Biochemist: The target is an MmcQ/YjbR family DNA-binding protein from Lactobacillales: MNRTDIFEYVKNKYLTDPEYLWKKYPRYAVLRHQDSRKWYAIIMDVDKVKLDVTEDIGVEDLIDIKLPPETISNLHEFPEFLPAYHMNKTHWISVRLELAKAEELTNLIDESFRLTE

The starting binder is a nanobody, numbered sequentially along its chain: QVQLQESGGGLVQAGGSLRLSCTTSGFTSSFSIVSWFRQAPGEEREFVGAILLRSDTTYYADSVKGRFTISRDNAKNTFYLQMNSLKTEDTAVYYCAAGSAKGYGLRKPEKYDYWGQGTQVTVSS

Predicted starting complex, target first:
């Protein structure tokens, strides 16, 4: 499930359009509630070297989502999950889009949406 | 005791297909990934692909994408590498490896604690 698929999913389910808040990072996309304006996800294109997850050159997309701290602790045992990039690491987790299974990712996005209501 | 054993290697013509098996035993709940590597003579071990045990998500090296497929049969404790459209460049010893893939470096051989003995694949023109 890539970033375009995620944008379609949240547009259809939550009426979310991505917001681009940084000129220096023009592809960093914020997903927020329409009413409260709280963030429930952010998608970032991150240099693979900074992640140290592969010897390949290039970038990969991460999605940061908010989850309960105990859930985050349990998920760190698995390779698709990283300590939150830029966001608070106690309440946020990064998910590697190239490794995540689509059904699993949508469930996590929905939980983040509910947690941030 | 953790064991991995590859089988199914052999001689095949270019353009042909071959399926490798990796039979496993002794895996614990801490295991999160099974990967295939290959090594040609005089070269370092090269990542081929992996399967994540929690999600069955697979990913591949660019050199084999679209030609190779990883799958598993939990009833037989076996992982498969289906190799299609084989090229002479695919000639190598193929290894399966297993480990606890916390975080980074999944393409690096040193991140894997357990290895099979390898099976030779030879692709002739």
């Amino acid at each position: 499930m890539n970033r375009t698929d995620i944008f379609e999913y949240v547009k259809n389910k939550y009426l979310t359009d991505p917001e681009y808040l940084w000129k220096k990072y023009p592809r960093y996309a914020v997903l927020r509630h329409q009413d409260s304006r709280k963030w429930y996800a952010i998608i970032m294109d991150v240099d693979k070297v900074k992640l140290d997850v592969t010897e390949d050159i290039g970038v990969e997309d991460l999605i940061d989502i908010k989850l309960p701290p105990e859930t985050i602790s349990n998920l760190h045992e698995f390779p698709e999950f990283l300590p939150a990039y830029h966001m608070n690491k106690t309440h946020w987790i990064s998910v590697r889009l190239e490794l995540a299974k689509a059904e699993e990712l949508t469930n996590l996005i929905d939980e983040s949406f509910r947690l941030t209501e | 005791q953790v064991q991995l054993q590859e089988s199914g290697g052999g001689l095949v013509q270019a353009g042909g297909s071959l399926r490798l098996s990796c039979t496993t035993s002794g895996f614990t709940s801490s295991f999160s990934i099974v990967s295939w590597f290959r090594q040609a003579p005089g070269e370092e071990r090269e990542f081929v692909g992996a399967i994540l045990l929690r999600s069955d998500t697979t990913y591949y090296a660019d050199s084999v994408k679209g030609r190779f497929t990883i799958s598993r049969d939990n009833a037989k404790n076996t992982f498969y590498l289906q190799m299609n459209s084989l090229k002479t460049e695919d000639t190598a010893v193929y290894y399966c490896a297993a480990g606890s893939a916390k975080g980074y470096g999944l393409r690096k051989p040193e991140k894997y604690d357990y290895w099979g003995q390898g099976t030779q694949v030879t692709v002739s023109s």

Structural biologist: Every structure and binding effect we discuss is inferred by computation, and none is measured.

Biochemist: What does L52W in the binder's CDR2 do?

Structural biologist: It gives a poorer predicted binder than the starting design, our initial reference. Leu52 rests against target Pro79, whereas the mutant cannot be placed reliably on the target. The indole may be too bulky here.

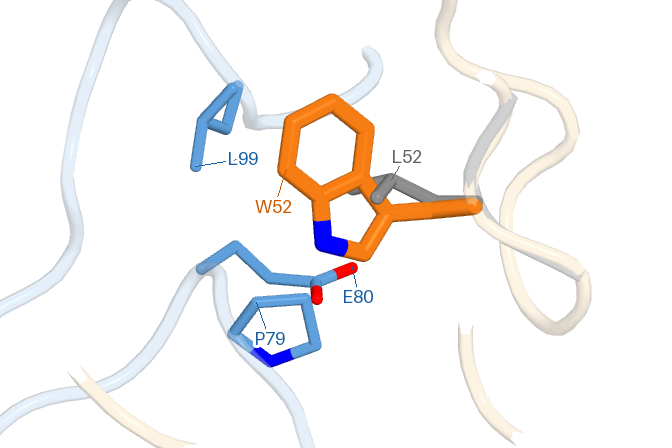
L52W overlaid on the reference pose, with the old side chain gray, the new one orange, and target Pro79, Glu80 and Leu99 blue. These views use one predicted model apiece and draw its polar contacts as dashes; some don't hold up in repeat predictions, and the text doesn't count them.

Biochemist: What about K102R in CDR3?

Structural biologist: Predicted binding is reduced. Lys102 forms a salt bridge with target Glu77, and with arginine no dependable binding mode emerges. Both are positive, so the reach or shape of the charged group probably matters too.

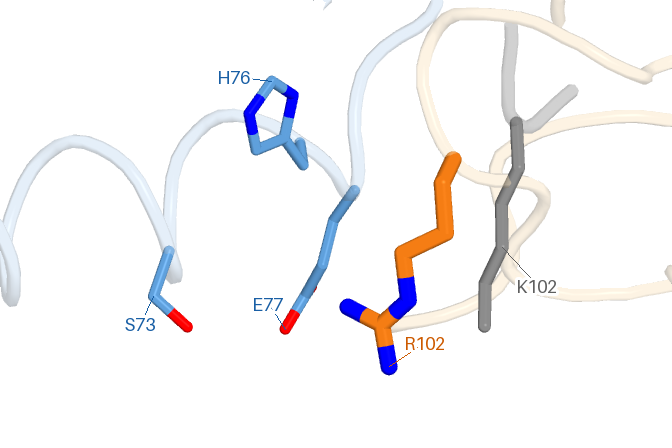
K102R with target Ser73, His76 and Glu77.

Biochemist: And S55R, back in CDR2?

Structural biologist: That is predicted to be damaging. Ser55 lies against target Lys101, while the mutant's placement is uncertain. A long, positive side chain could crowd the site or repel that lysine.

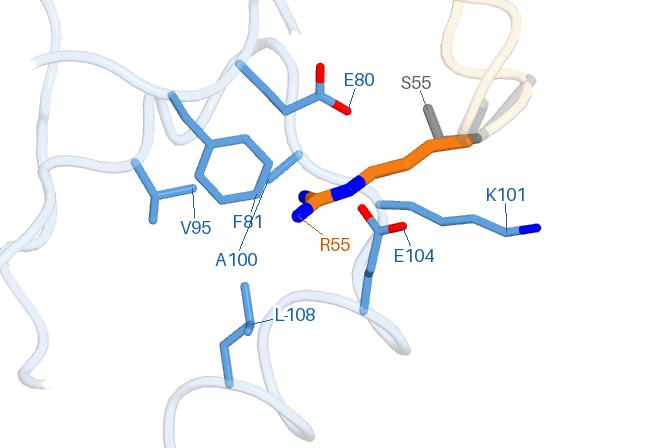
S55R overlaid on the reference pose, with target residues including Glu80, Lys101 and Glu104.

Biochemist: How does S55T fare?

Structural biologist: It is a better predicted binder and becomes the reference. Thr55 touches target Lys101 just as serine does. The contacts don't explain the gain, though the added methyl might improve the fit or steady the loop.

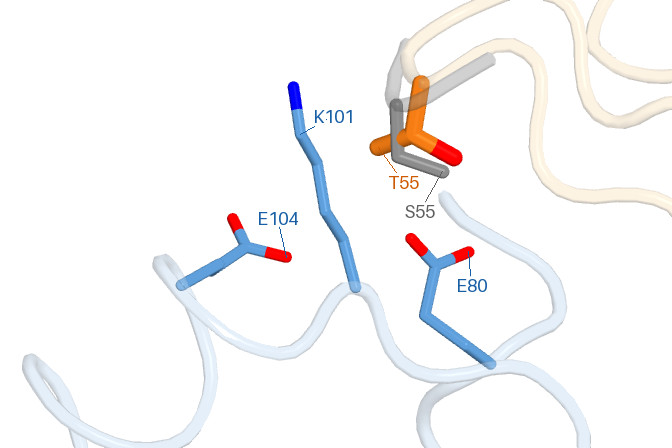
S55T with target Glu80, Lys101 and Glu104.

Biochemist: With Thr55 in place, what happens with G103T in CDR3?

Structural biologist: It is predicted to destabilize the complex. Gly103 only grazes target Pro79, Phe81, Leu82 and Arg96, yet threonine leaves the binder without a convincing placement. The loop may need glycine's backbone freedom, or lack room for a branched side chain.

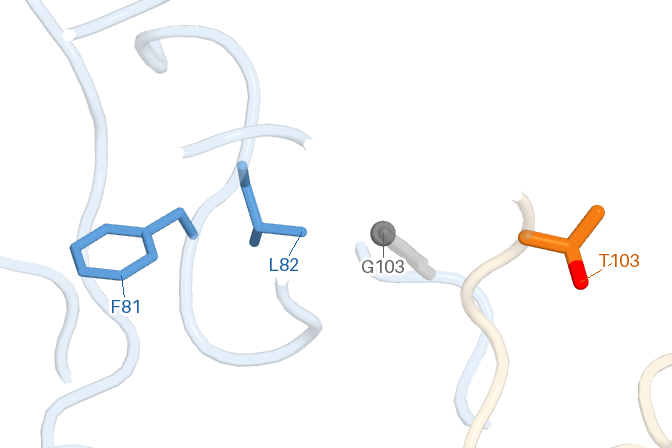
G103T overlaid on the reference pose, with target Phe81 and Leu82.

Biochemist: What about S100N and A101V together, also in CDR3?

Structural biologist: Predicted binding is improved, and both mutations join the reference. Ser100 has no consistent target contact, while Asn100 brushes target Glu77. Val101, like alanine, only skims target Pro79.

Further along the loop, binder Leu106 leaves target Pro79 and settles on Leu99, and binder Arg107 is no longer near the like-charged target Lys48. That suggests an indirect benefit through loop shape, but neither mutation can be credited alone.

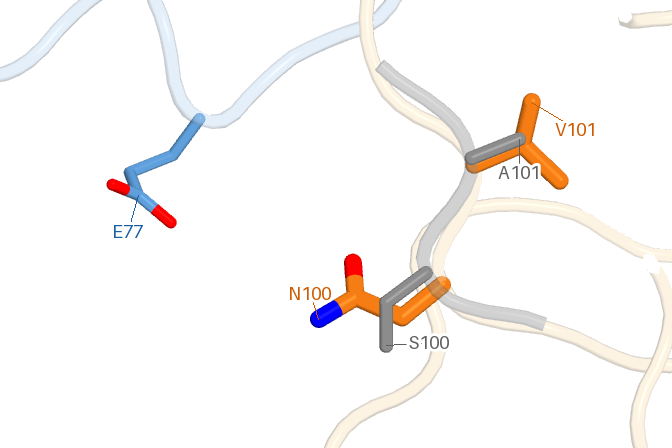
S100N and A101V with target Glu77.

Biochemist: And D113A, near the end of CDR3?

Structural biologist: Predicted binding is essentially unchanged, so the reference keeps Asp113. Neither aspartate nor alanine makes lasting contact with the target, which probably explains why removing the charge matters little.

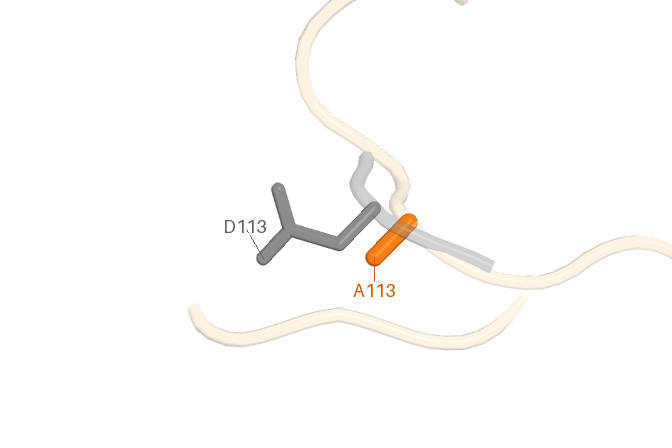
D113A, with no target residue near enough to be drawn.

Biochemist: What does K102W do?

Structural biologist: This mutant is expected to be a much weaker binder. Lys102 both lies against target Glu77 and pairs with its charge. Tryptophan is bulky and neutral, so it cannot supply that salt bridge, and no reliable complex emerges.

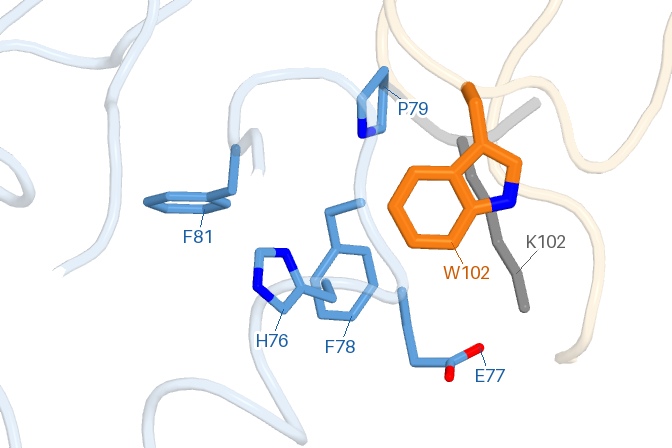
K102W overlaid on the reference pose, with target residues including His76, Glu77 and Phe78.

Biochemist: What about T55S, which restores the original CDR2 residue?

Structural biologist: Predicted binding is reduced, so Thr55 stays. Either residue contacts target Lys101, leaving the cause unclear, but the preference for threonine holds with or without the mutations at binder positions 100 and 101.

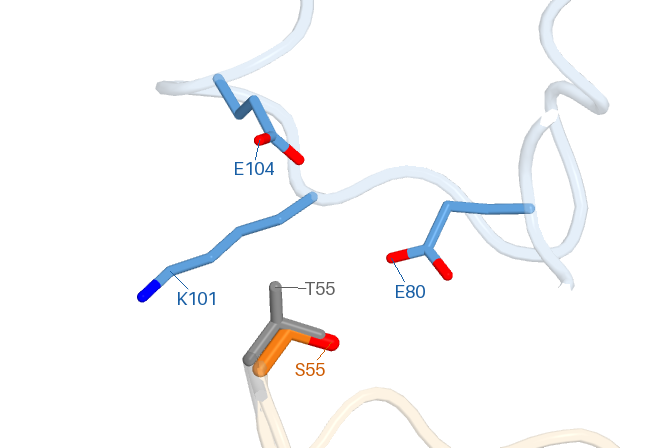
T55S with target Glu80, Lys101 and Glu104.

Biochemist: How does R107Y in CDR3 compare with the reference?

Structural biologist: It is a poorer predicted binder. Arg107 touches target Asp56 and forms a salt bridge with it. The mutant docks differently, with Tyr107 hydrogen bonding to target Asp52, including its backbone, and lying along Asp52, Val53, Thr54 and Glu55. These new contacts apparently fail to make up for what the rearrangement costs.

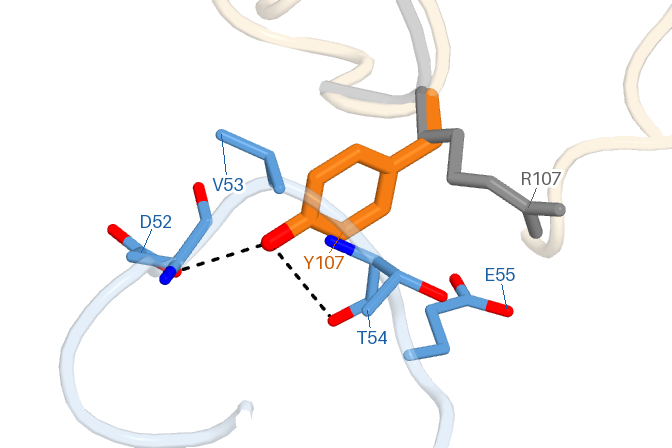
R107Y with the reference binder overlaid on the new pose, beside target Asp52, Val53, Thr54 and Glu55.

Biochemist: And K102G?

Structural biologist: It is predicted to be severely damaging. Glycine removes the side chain that meets target Glu77, and the binding mode becomes uncertain. Excess bulk therefore cannot be the only difficulty at this position.

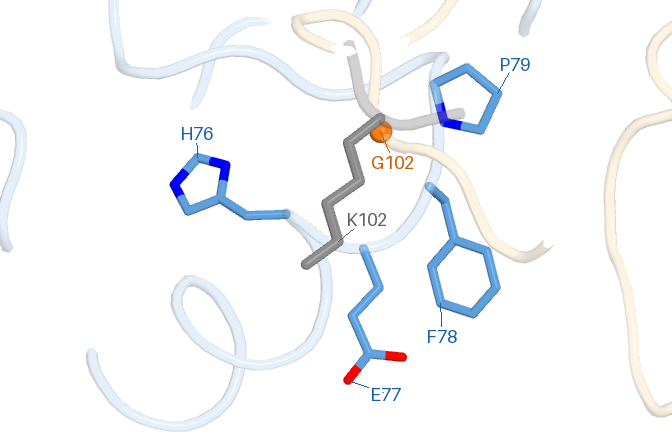
K102G with target His76, Glu77, Phe78 and Pro79.

Biochemist: What is the effect of L106Y in CDR3?

Structural biologist: Predicted binding is greatly reduced. Leu106 makes a hydrophobic contact with target Leu99, while the tyrosine mutant finds no well-defined orientation. Its longer, rigid ring and polar hydroxyl may suit that spot poorly.

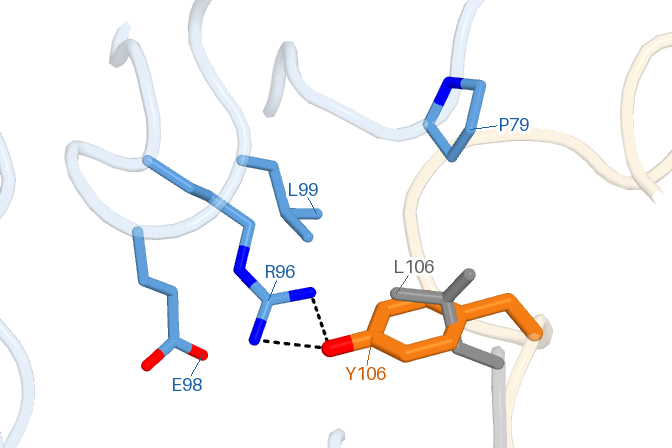
L106Y with target Pro79, Arg96, Glu98 and Leu99.

Biochemist: How about K102H?

Structural biologist: That is a far poorer predicted binder. Lysine's pairing with target Glu77 gives way to a complex that cannot be modelled with confidence. Histidine is shorter and mostly uncharged at neutral pH, so it probably lacks both the reach and the charge.

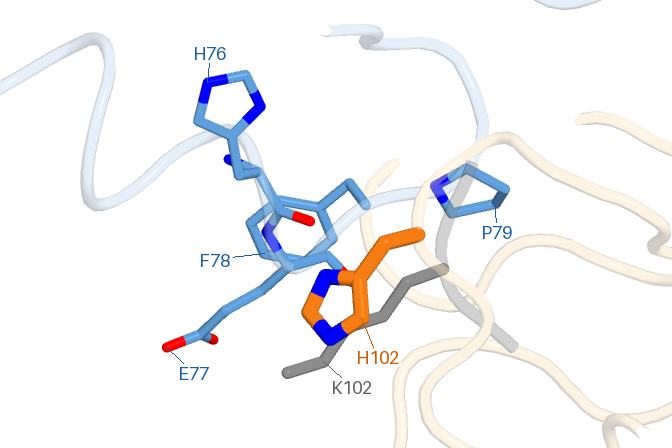
K102H with target His76, Glu77, Phe78 and Pro79.

Biochemist: What happens when R54T in CDR2 is combined with K108R in CDR3?

Structural biologist: The pair is predicted to destabilize the complex greatly. In the reference, Arg54 leans on target Phe78 and forms salt bridges with Glu80 and Glu104, while binder Lys108 hydrogen bonds to target Thr54.

The mutant sits differently: its own Thr54 touches and hydrogen bonds to target Glu77, and its Arg108 makes a salt bridge with target Asp52. Losing Arg54's charge pairing is a plausible cause, but the two mutations' effects cannot be separated.

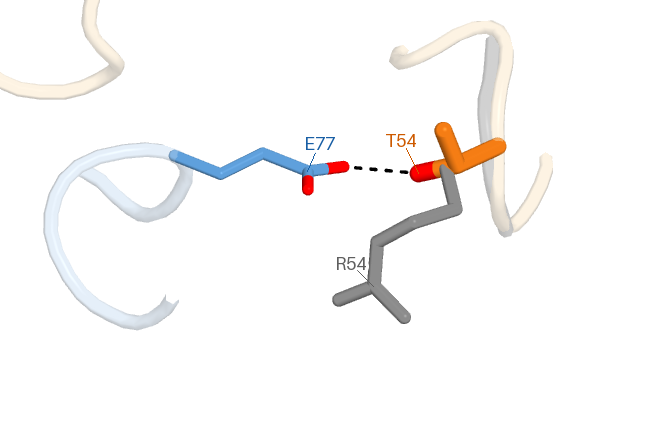
R54T with the reference binder overlaid on the new pose, beside target Glu77.

Biochemist: What does R107D do?

Structural biologist: It is expected to be a much stronger binder, and it becomes the reference. The local contacts don't explain this, since arginine's salt bridge with target Asp56 is replaced by an aspartate near that same negative charge.

Elsewhere, however, binder Gly103 gains a backbone-to-backbone hydrogen bond with target Phe78, and binder Tyr104 gains contact with target Lys48 and Thr54. My inference is that CDR3 seats better overall, outweighing the local repulsion.

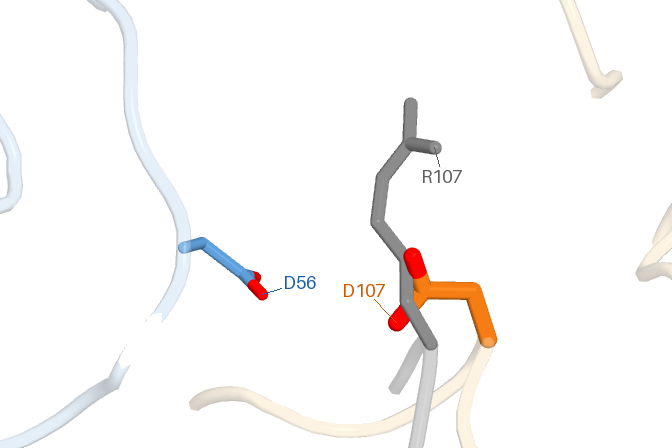
R107D with target Asp56.

Biochemist: With Asp107 present, how does K102W fare?

Structural biologist: Predicted binding is again greatly reduced. Lys102 still pairs with target Glu77 in this reference, and tryptophan again yields no trustworthy placement. The gains elsewhere in CDR3 do not appear to make the lysine dispensable.

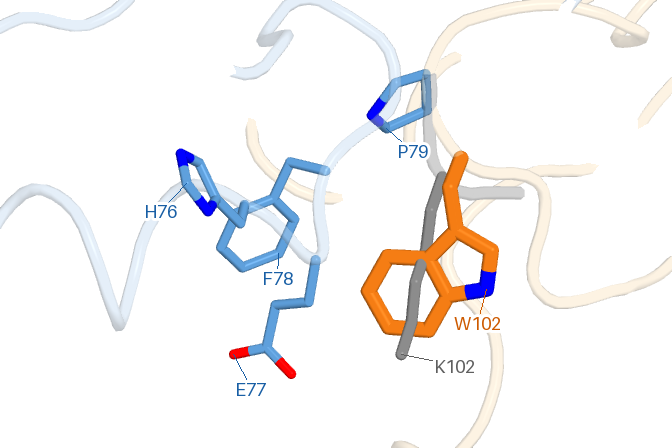
K102W with target His76, Glu77, Phe78 and Pro79.

Biochemist: Which design is best overall?

Structural biologist: The one carrying S55T, S100N, A101V and R107D. It is a far better predicted binder than the starting design, with a confidently modelled interface. Its sequence is: QVQLQESGGGLVQAGGSLRLSCTTSGFTSSFSIVSWFRQAPGEEREFVGAILLRTDTTYYADSVKGRFTISRDNAKNTFYLQMNSLKTEDTAVYYCAAGNVKGYGLDKPEKYDYWGQGTQVTVSS

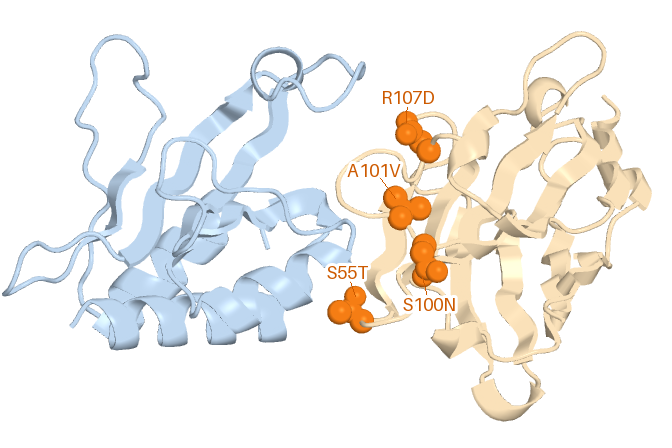
The whole final complex, with the target pale blue, the binder pale orange, and the side chains changed by S55T, S100N, A101V and R107D as orange spheres.

Biochemist: So what does this target want from a binder?

Structural biologist: The predictions favor positive side chains facing its glutamates: binder Lys102 at target Glu77, and binder Arg54 at target Glu80 and Glu104. The case for lysine is firmer, since it outperforms arginine, histidine, glycine and tryptophan, whereas Arg54 changes only in a double mutant.

They also favor modestly sized packing residues: binder Leu52 against target Pro79 and Glu80, Leu106 against target Leu99, and Thr55 against target Lys101. Binder Thr57 and Tyr59 cover target Leu99 as well, and binder Tyr104 nestles among target residues including Leu51, Val53 and Leu82 while hydrogen bonding to Glu60, though no mutant tests these three.

In CDR3, the preferred combination is Asn100 with Val101, Gly103 with its backbone bonded to target Phe78 and Arg96, and aspartate over arginine or tyrosine at 107, with binder Lys108 pairing with target Asp56. The predictions argue against tryptophan at binder position 52, arginine or serine at 55, threonine at 103, tyrosine at 106, R54T combined with K108R, and giving up Lys102.